# Design review: a minibinder against a DUF1684 domain-containing protein

The target is a DUF1684 domain-containing protein from the Terrabacteria group, and the sequence used may be a single domain of it. The site combines a stretch of largely nonpolar strands, one face of a helix and several loops.

Target sequence: MSPRRPEIGGGGPTPTPSAEPGASLALWDWRRSVADLYAEVRRLPPREGWEVWVTERRSLLRTHPQSPVTAPERPTTELPVFPYDPTFRLVATVEAAPTRPIALPMSAGSMVPAHAFGLVHLELGGTACDLTLFWLEDYAGGVFLPFRDSTNGISTYGGGRYLLDTAKGADLGGMRGEVVLDFNFAYHPSCAYDPGWSCPLAPTENHLPVAVEAGERLA

The starting binder, with 67 residues in three helices: SVDLSNFSKEDREEVIYLVEESKYYRFLQMFGGGDAEETDKIIQELYKQIDEIAEKNGVSLLSLLLL

Structure prediction before any mutation:
């Protein structure tokens, strides 16, 4: 006896067919394009990498079929950013913690399971802060670092931003138990552009008590 | 990780099916462009059904979602 699914729209559970081959190829290309961009960022001095990131992220938003910007708005899309600030580039030791399950809130109201696996200790503008690193099981797994700060809903998206999403190619690098945390690369999740996306957002433990005036912002 | 061997056969089969359904709907969300609010409601209803089985068997919803 099959379990019942909730009704949606016009009549009962219908599995969405496999994505059209074109949609899957476009998603694959988006992820590769992001990964290639971050690989280049990692090979450059930090400010120069950031300049490349601003240019190439704007280009992806304007032109790529998997851009979260709706198609009519893509050609004129700007990427507003705070001025580059080298004090927002940190390299942090990851303090190992027992892996623990956690539910990350989704922007459209559900949640997604993940594991918290590490803790980083930072100083931002003279204030001691902590962030938890997550392993996001969906998409074959990867390091995920969402955060919120006091700019949200004022100069940045109210749901917060991402710093790392390595399963999708947003990877600033690190080695030997360290991670590069360069907030000049903080970016808006896709749901900030279009409510047709539901995105994992920062849990309370990743709400920073300071303004992070670096990275992508609202116009 | 949770041990399903203590579940009844009916509960074990049902929870495995429901968890796989929730993964399927989360997979669909990664393409965007759909009705995220409606898809999230489907996911929430699946989680509610999984949670009922979790409570019956003395485990957490989250432990079942991470099978």
């Amino acid at each position: 006896m099959s379990p019942r699914r909730p009704e949606i729209g016009g009549g009962g559970p219908t599995p969405t067919p496999s994505a059209e081959p074109g949609a899957s190829l476009a998603l694959w290309d988006w992820r590769r394009s992001v990964a290639d961009l971050y690989a280049e960022v990692r090979r450059l001095p930090p400010r120069e990498g950031w300049e490349v990131w601003v240019t190439e992220r704007r280009s992806l938003l304007r032109t790529h079929p998997q851009s979260p910007v709706t198609a009519p708005e893509r050609p004129t899309t700007e990427l507003p950013v705070f001025p580059y600030d080298p004090t927002f580039r940190l390299v942090a030791t990851v303090e190992a913690a027992p892996t623990r399950p956690i539910a990350l809130p989704m922007s459209a109201g559900s949640m997604v399971p993940a594991h918290a696996f590490g803790l980083v200790h930072l100083e931002l503008g003279g204030t001691a802060c902590d962030l938890t690193l997550f392993w996001l099981e969906d998409y074959a797994g990867g390091v995920f670092l969402p955060f919120r700060d006091s700019t949200n809903g004022i100069s940045t998206y109210g749901g917060g931003r991402y710093l790392l999403d390595t399963a999708k190619g947003a990877d600033l690098g690190g080695m030997r138990g360290e991670v590069v945390l360069d907030f000049n690369f903080a970016y808006h999740p896709s749901c900030a552009y279009d409510p047709g996306w539901s995105c994992p957002l920062a849990p309370t433990e990743n709400h920073l008590p300071v303004a992070v005036e670096a990275g992508e912002r609202l116009a | 990780s949770v041990d399903l061997s203590n579940f009844s056969k009916e509960d074990r089969e049902e929870v495995i099916y429901l968890v796989e359904e929730s993964k399927y709907y989360r997979f669909l969300q990664m393409f965007g462009g759909g009705d995220a609010e409606e898809t999230d409601k489907i996911i929430q209803e699946l989680y509610k059904q999984i949670d009922e089985i979790a409570e019956k068997n003395g485990v957490s919803l989250l432990s079942l979602l991470l099978l």

All structures and outcomes here are computed predictions, and none has been verified by measurement. Each variant is made from the best design so far, called the parent, and is compared with it. Replacements are always in the binder.

## Y17->M

The predicted interaction with the target suffers under Y17->M. In helix 1, Y17 only grazes target P3 and R5, and methionine keeps just the brush with R5. The binder shifts, gaining some contacts while its M30 leaves target L27 and its F31 leaves target A23. The marginal contacts at position 17 do little to explain the result.

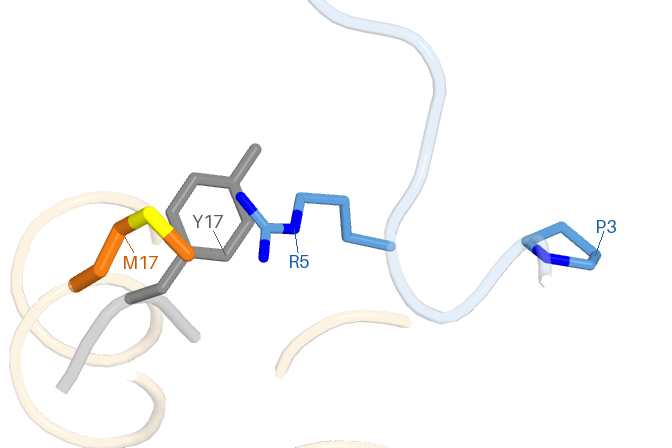
Y17->M near target P3 and R5, with the old side chain gray, the new one orange and target residues blue. In every panel, a dashed line is a polar contact in that particular model; only those that persist from model to model count as bonds in the text.

## L65->N

L65->N hurts modelled binding badly. The parent's L65, in helix 3, rests against target M111 and P113, whereas the variant cannot be placed reliably on the target. A polar amide is probably a poor substitute for leucine on this nonpolar surface.

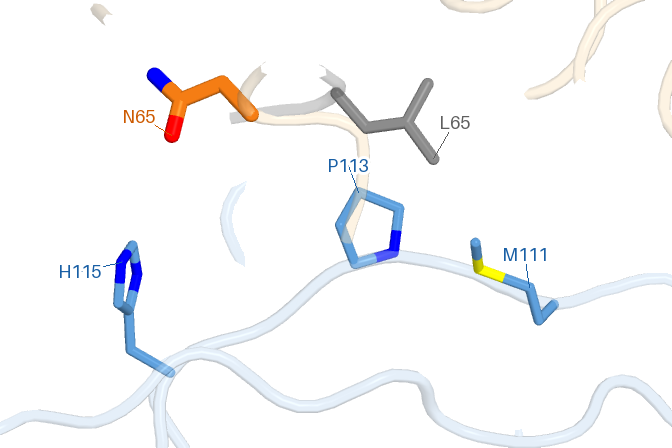
L65->N laid onto the parent's pose, beside target M111, P113 and H115.

## Y47->V

The Y47->V variant is expected to bind far worse. From helix 2, Y47 lies against target M111 and hydrogen-bonds to its backbone. With valine, no dependable binding arrangement emerges, plausibly because it has neither the reach nor the hydroxyl for that job.

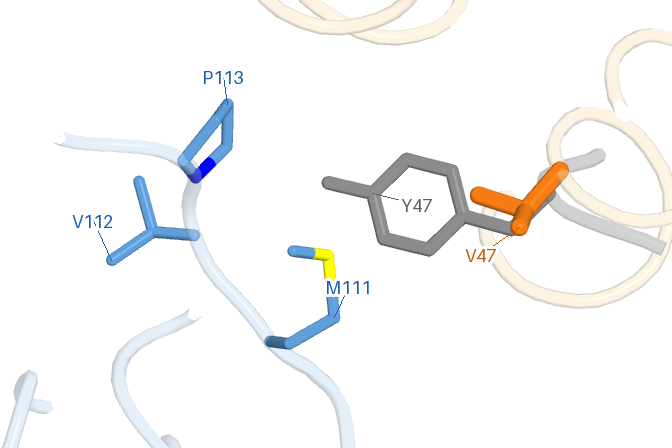
Y47->V beside target M111, V112 and P113.

## F31->I + D40->Y + I43->Y

The computed interaction suffers greatly with F31->I + D40->Y + I43->Y. In the parent, F31 of helix 1 covers target A19, A23, S24 and L27. In helix 2, D40 hydrogen-bonds to target G109, S110 and S198, and I43 touches target S110. The variant has no well-defined placement. Two new aromatic rings may crowd target S110, but no replacement can be blamed individually.

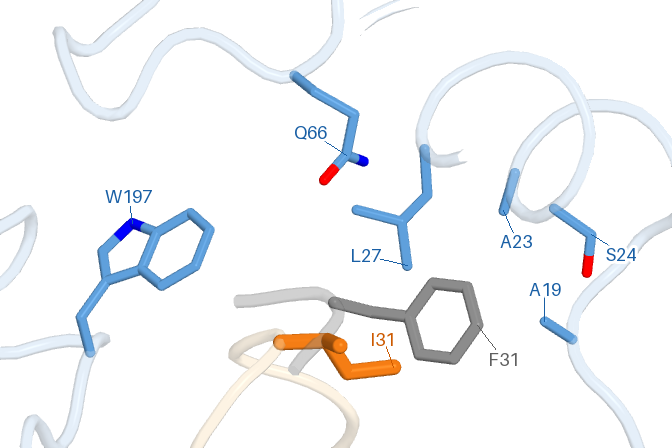
F31->I laid onto the parent's pose, near target A19, A23, S24 and L27.

## A36->K + I42->V + Y47->E

Together, A36->K + I42->V + Y47->E sharply reduce predicted binding. All three lie in helix 2, where A36 fits against the target's G196 to S198 loop, I42 touches target I8 and Y47 holds target M111. Where the variant would sit is uncertain. Losing the tyrosine could be enough to explain this, though lysine may also be too large for alanine's place.

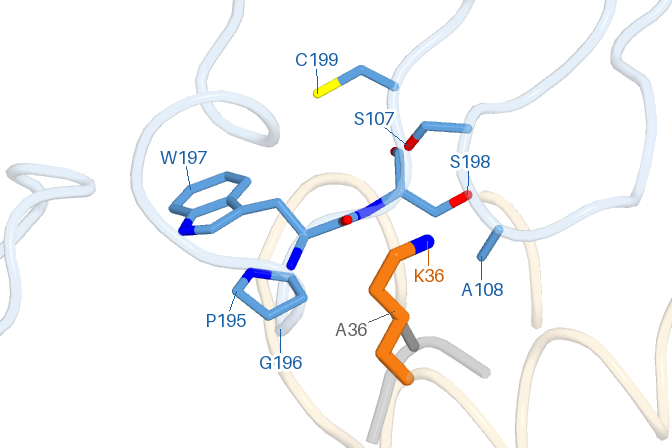
A36->K laid onto the parent's pose, beside target G196, W197 and S198.

## L62->I

With L62->I, the binder is predicted to hold the target less well. L62, in helix 3, contacts target P101, I102, A103 and P113. Isoleucine gives up target I102 and P113 for M111, and the binder moves. Since both side chains are hydrophobic and equal in size, the cost probably comes from shape, as isoleucine branches closer to the backbone.

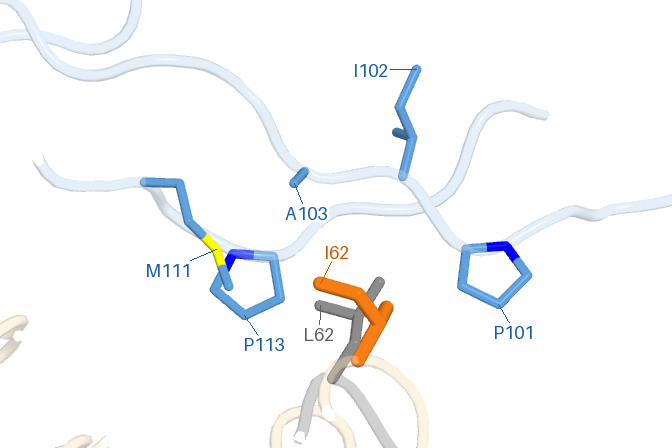
L62->I among target P101, I102, A103, M111 and P113.

## Y47->F

The modelled interaction deteriorates severely with Y47->F. Phenylalanine retains the ring that lies on target M111 but lacks the hydroxyl that bonds to its backbone, and the variant finds no reliable position. Alongside the valine and glutamate variants, this suggests that the site needs a hydrogen-bond donor held at tyrosine's length.

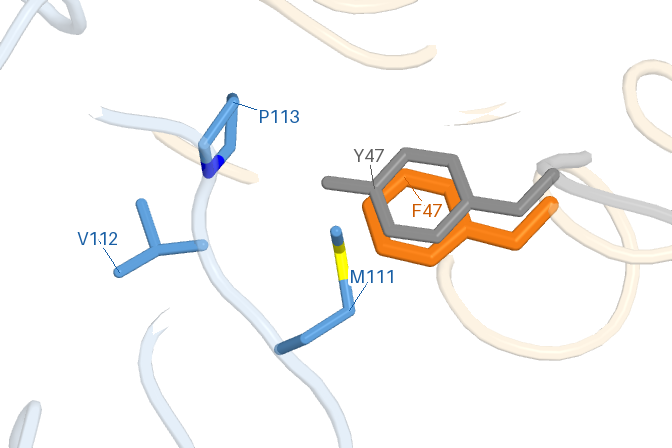
Y47->F beside target M111, V112 and P113.

## R26->Y

R26->Y does heavy damage to predicted binding. In helix 1, R26 lies across target V112 and P113 and forms a salt bridge with target D138. Tyrosine preserves the packing but loses the bridge, and as the binder shifts, its M30 moves from target L27 and Y139 to M106. The positive charge appears to matter beyond the surface that arginine covers.

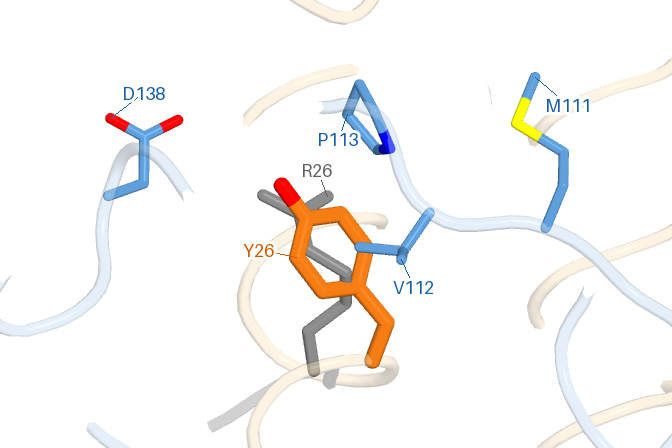
R26->Y near target V112, P113 and D138.

## M30->Y + D40->E + I42->K

The M30->Y + D40->E + I42->K variant is computed to bind worse. In helix 1, Y30 trades methionine's packing against target L27 and Y139 for contact and a hydrogen bond with target R31. E40 still bonds to target S110 and S198 but loses aspartate's bonds to the target backbone, and K42 lets go of target I8. The binder also shifts, so the cost cannot be assigned to one change.

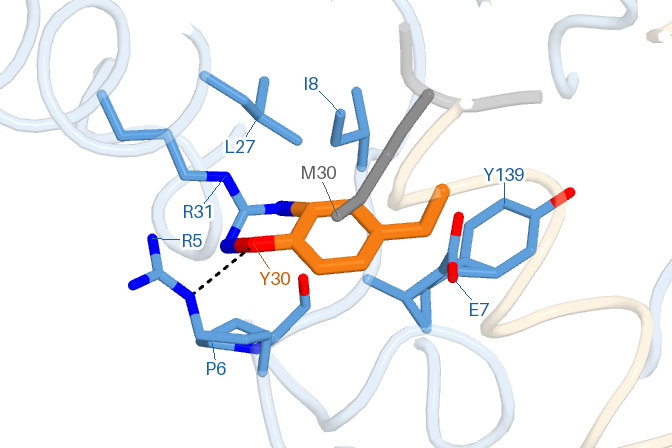
M30->Y near target L27, R31 and Y139.

## D40->L + I43->Y + L66->W

The predicted interaction weakens greatly under D40->L + I43->Y + L66->W. Leucine cannot make the side-chain hydrogen bonds of binder D40, and tyrosine adds bulk near target S110. Tryptophan enlarges the helix 3 residue that meets target P101, P113 and H115. Any of these could be responsible, and the variant yields no trustworthy complex to inspect.

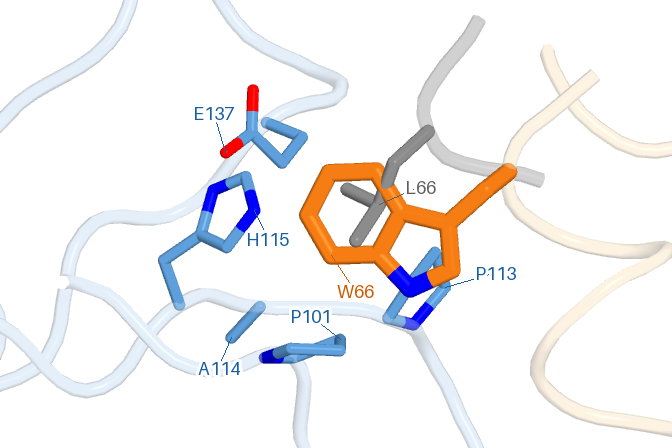
L66->W beside target P101, P113, A114, H115 and E137.

## Q44->Y

Q44->Y hurts computed binding. Q44, in helix 2, touches target S110, while tyrosine finds no lasting partner. The binder moves and its D40 loses the hydrogen bond to the backbone of target G109. The ring may fit poorly beside these small residues. The starting design remains the parent.

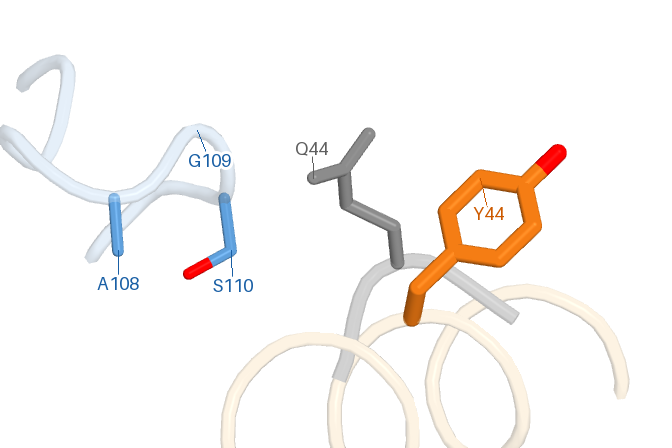
Q44->Y near target A108, G109 and S110.

## D40->T

The D40->T variant is expected to bind better, and it becomes the parent. Aspartate touches target A108 and S110 and hydrogen-bonds to G109, S110 and S198, whereas threonine simply rests against target G109. Binder L61 also leaves target M111, so the contacts do not explain the gain. One possibility is that a small neutral side chain costs less to remove from water than a carboxylate does.

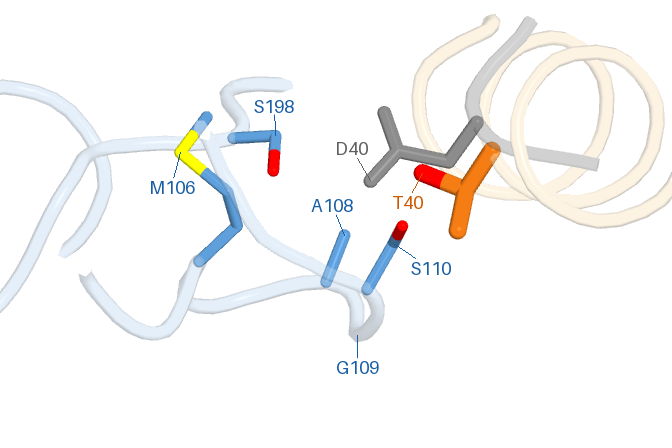
D40->T among target A108, G109, S110 and S198.

## R12->K + Y17->M + F31->D

The modelled interaction benefits from R12->K + Y17->M + F31->D, and all three helix 1 replacements carry forward. Position 12 has no persistent contact before or after, and position 17 loses only a glancing one with target R4.

The parent's F31 lies on target A23, S24 and L27. With the binder repositioned, D31 forms salt bridges with target R31 and K168, hydrogen-bonds to target Y139 and makes a backbone hydrogen bond with target Q66, while touching target L27 and Y139. Binder F27 also reaches target L27. Pairing an acid with this basic patch is the likeliest source of the gain, especially as Y17->M alone is unfavorable in the starting design, but this variant does not isolate it.

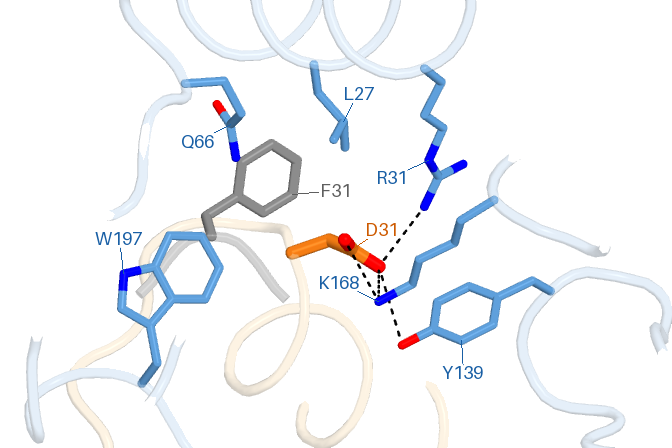
F31->D with the old binder laid onto the new pose, among target L27, R31, Q66, Y139 and K168.

## M30->F + I43->N + L66->Q

M30->F + I43->N + L66->Q lowers predicted binding steeply. In this parent, M30 nestles among target M106, D138, Y139 and P200, and phenylalanine exchanges the first two for target L136. N43 loses a faint contact with target S110. Q66 bonds to the backbone of target A114 but leaves target P101.

The binder shifts, breaking backbone hydrogen bonds from its Q29 to target S198 and its D31 to target Q66. A rigid ring at position 30 may displace helix 1, although the other replacements could contribute.

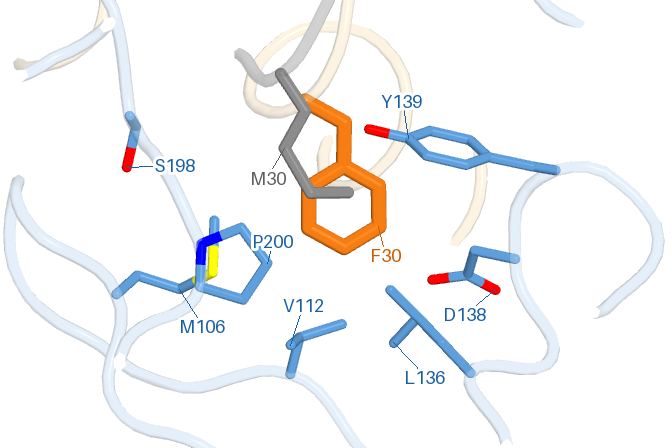
M30->F among target M106, L136, D138, Y139 and P200.

## A36->H + I42->W + L62->F

The A36->H + I42->W + L62->F variant is predicted to bind much worse. H36 loses alanine's backbone hydrogen bond with target G196 and its contact with target S198. Position 42 has no stable partner in either design. F62 keeps leucine's contacts and adds target A103 and M111, yet the binder moves and again loses the backbone bonds at its Q29 and D31. Added bulk probably unseats it, though the responsible position is unclear.

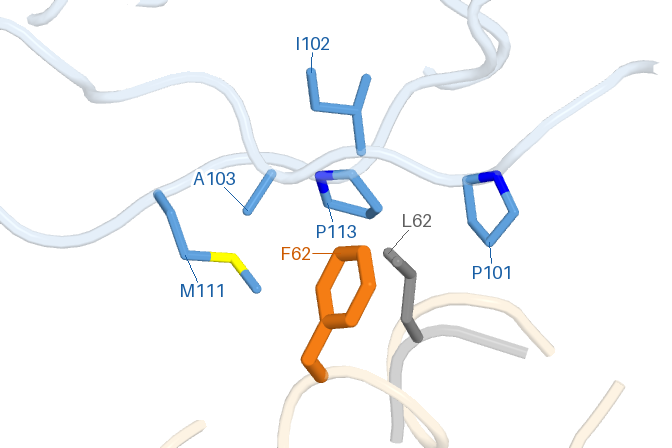
L62->F among target P101, I102, A103, M111 and P113.

## G32->M

The computed interaction improves with G32->M, which gives the new parent. Glycine, at the end of helix 1, makes no sustained contact. Methionine covers target A23 and L27 and forms a backbone hydrogen bond with target Q66. As the binder resettles, its G34 gains a backbone bond with target G196 and its Y24 leaves target P15. The new side chain appears to recover nonpolar surface that binder F31 covers in the starting design.

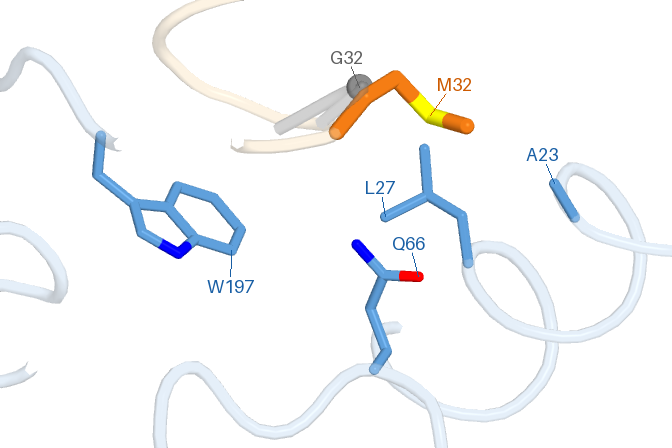
G32->M near target A23, L27, Q66 and W197.

## D31->E

D31->E neither helps nor hurts predicted binding appreciably, so the parent keeps aspartate. Glutamate retains the salt bridges with target R31 and K168 and the backbone bond with target Q66. It adds packing against target L27 and K168, while binder M32 loses its own bond to target Q66. Charge seems to matter more here than exact length.

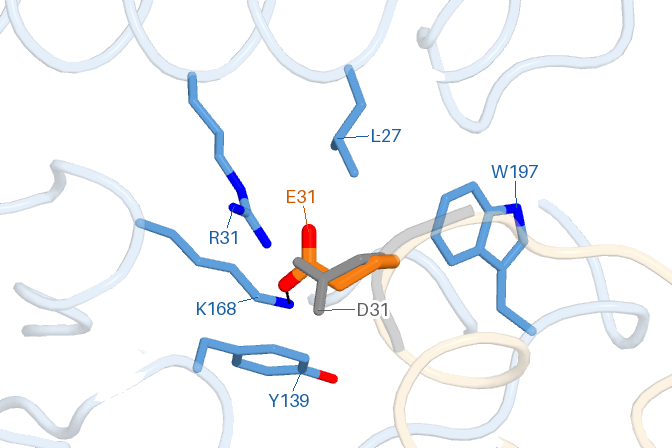
D31->E among target L27, R31, Y139 and K168.

## D31->F + T40->E + D51->E

The D31->F + T40->E + D51->E variant is expected to bind worse and is not kept. F31 touches target L27 and K168 but cannot form aspartate's salt bridges. E40 swaps threonine's contact with target G109 for packing on A108 and S110 and hydrogen bonds to S110. Position 51, in helix 2, has no steady partner either way. The result fits a preference for an acid at 31 and a small neutral residue at 40, without separating the two.

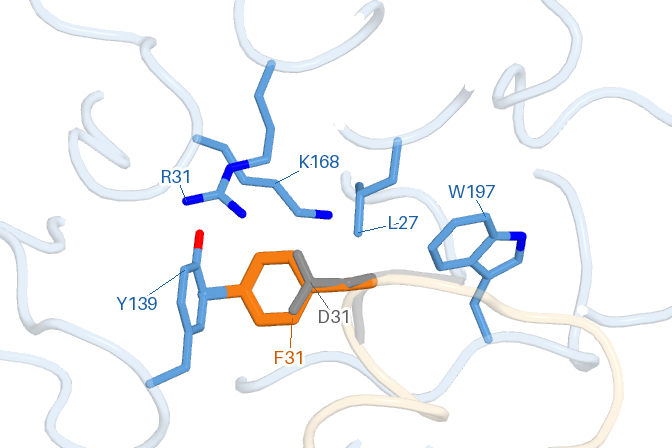
D31->F among target L27, R31, Y139 and K168.

## The resulting design

The best design is the G32->M variant, which carries R12->K + Y17->M + F31->D + G32->M + D40->T. It is predicted to bind far better than the starting design, and its interface is modelled with confidence.

Final sequence: SVDLSNFSKEDKEEVIMLVEESKYYRFLQMDMGGDAEETTKIIQELYKQIDEIAEKNGVSLLSLLLL

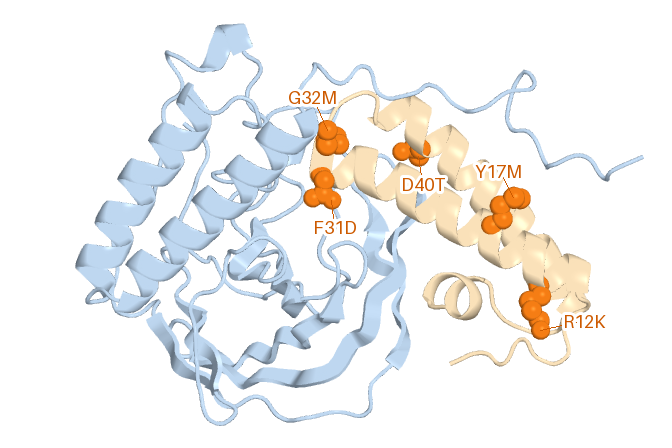
The whole final complex, with the target pale blue, the binder pale orange and side chains that differ from the start as orange spheres.

## What this target wants from a binder

In binder helix 1, the predictions favor matched charges: arginine at 26 for target D138, and aspartate or glutamate at 31 for target R31 and K168. Flexible nonpolar side chains flank that acid, with methionine at 32 covering target A23 and L27 and methionine at 30 sitting by target M106, Y139 and P200.

Along the target's strands, they favor tyrosine at binder position 47, with its hydroxyl available to the backbone of target M111, and leucines at 62, 65 and 66 around target P113. Small side chains suit the start of helix 2, with alanine at 36 against the target's G196 loop and threonine at 40 against target G109. The preferences at 30, 36 and 66 are less certain because they rest on combined replacements.

The predictions argue against removing the charge at binder position 26 or the hydroxyl at 47, and against asparagine at 65, isoleucine at 62 or tyrosine at 44. More tentatively, they disfavor large side chains at 36 and 40 and aromatic rings at 30, 62 and 66.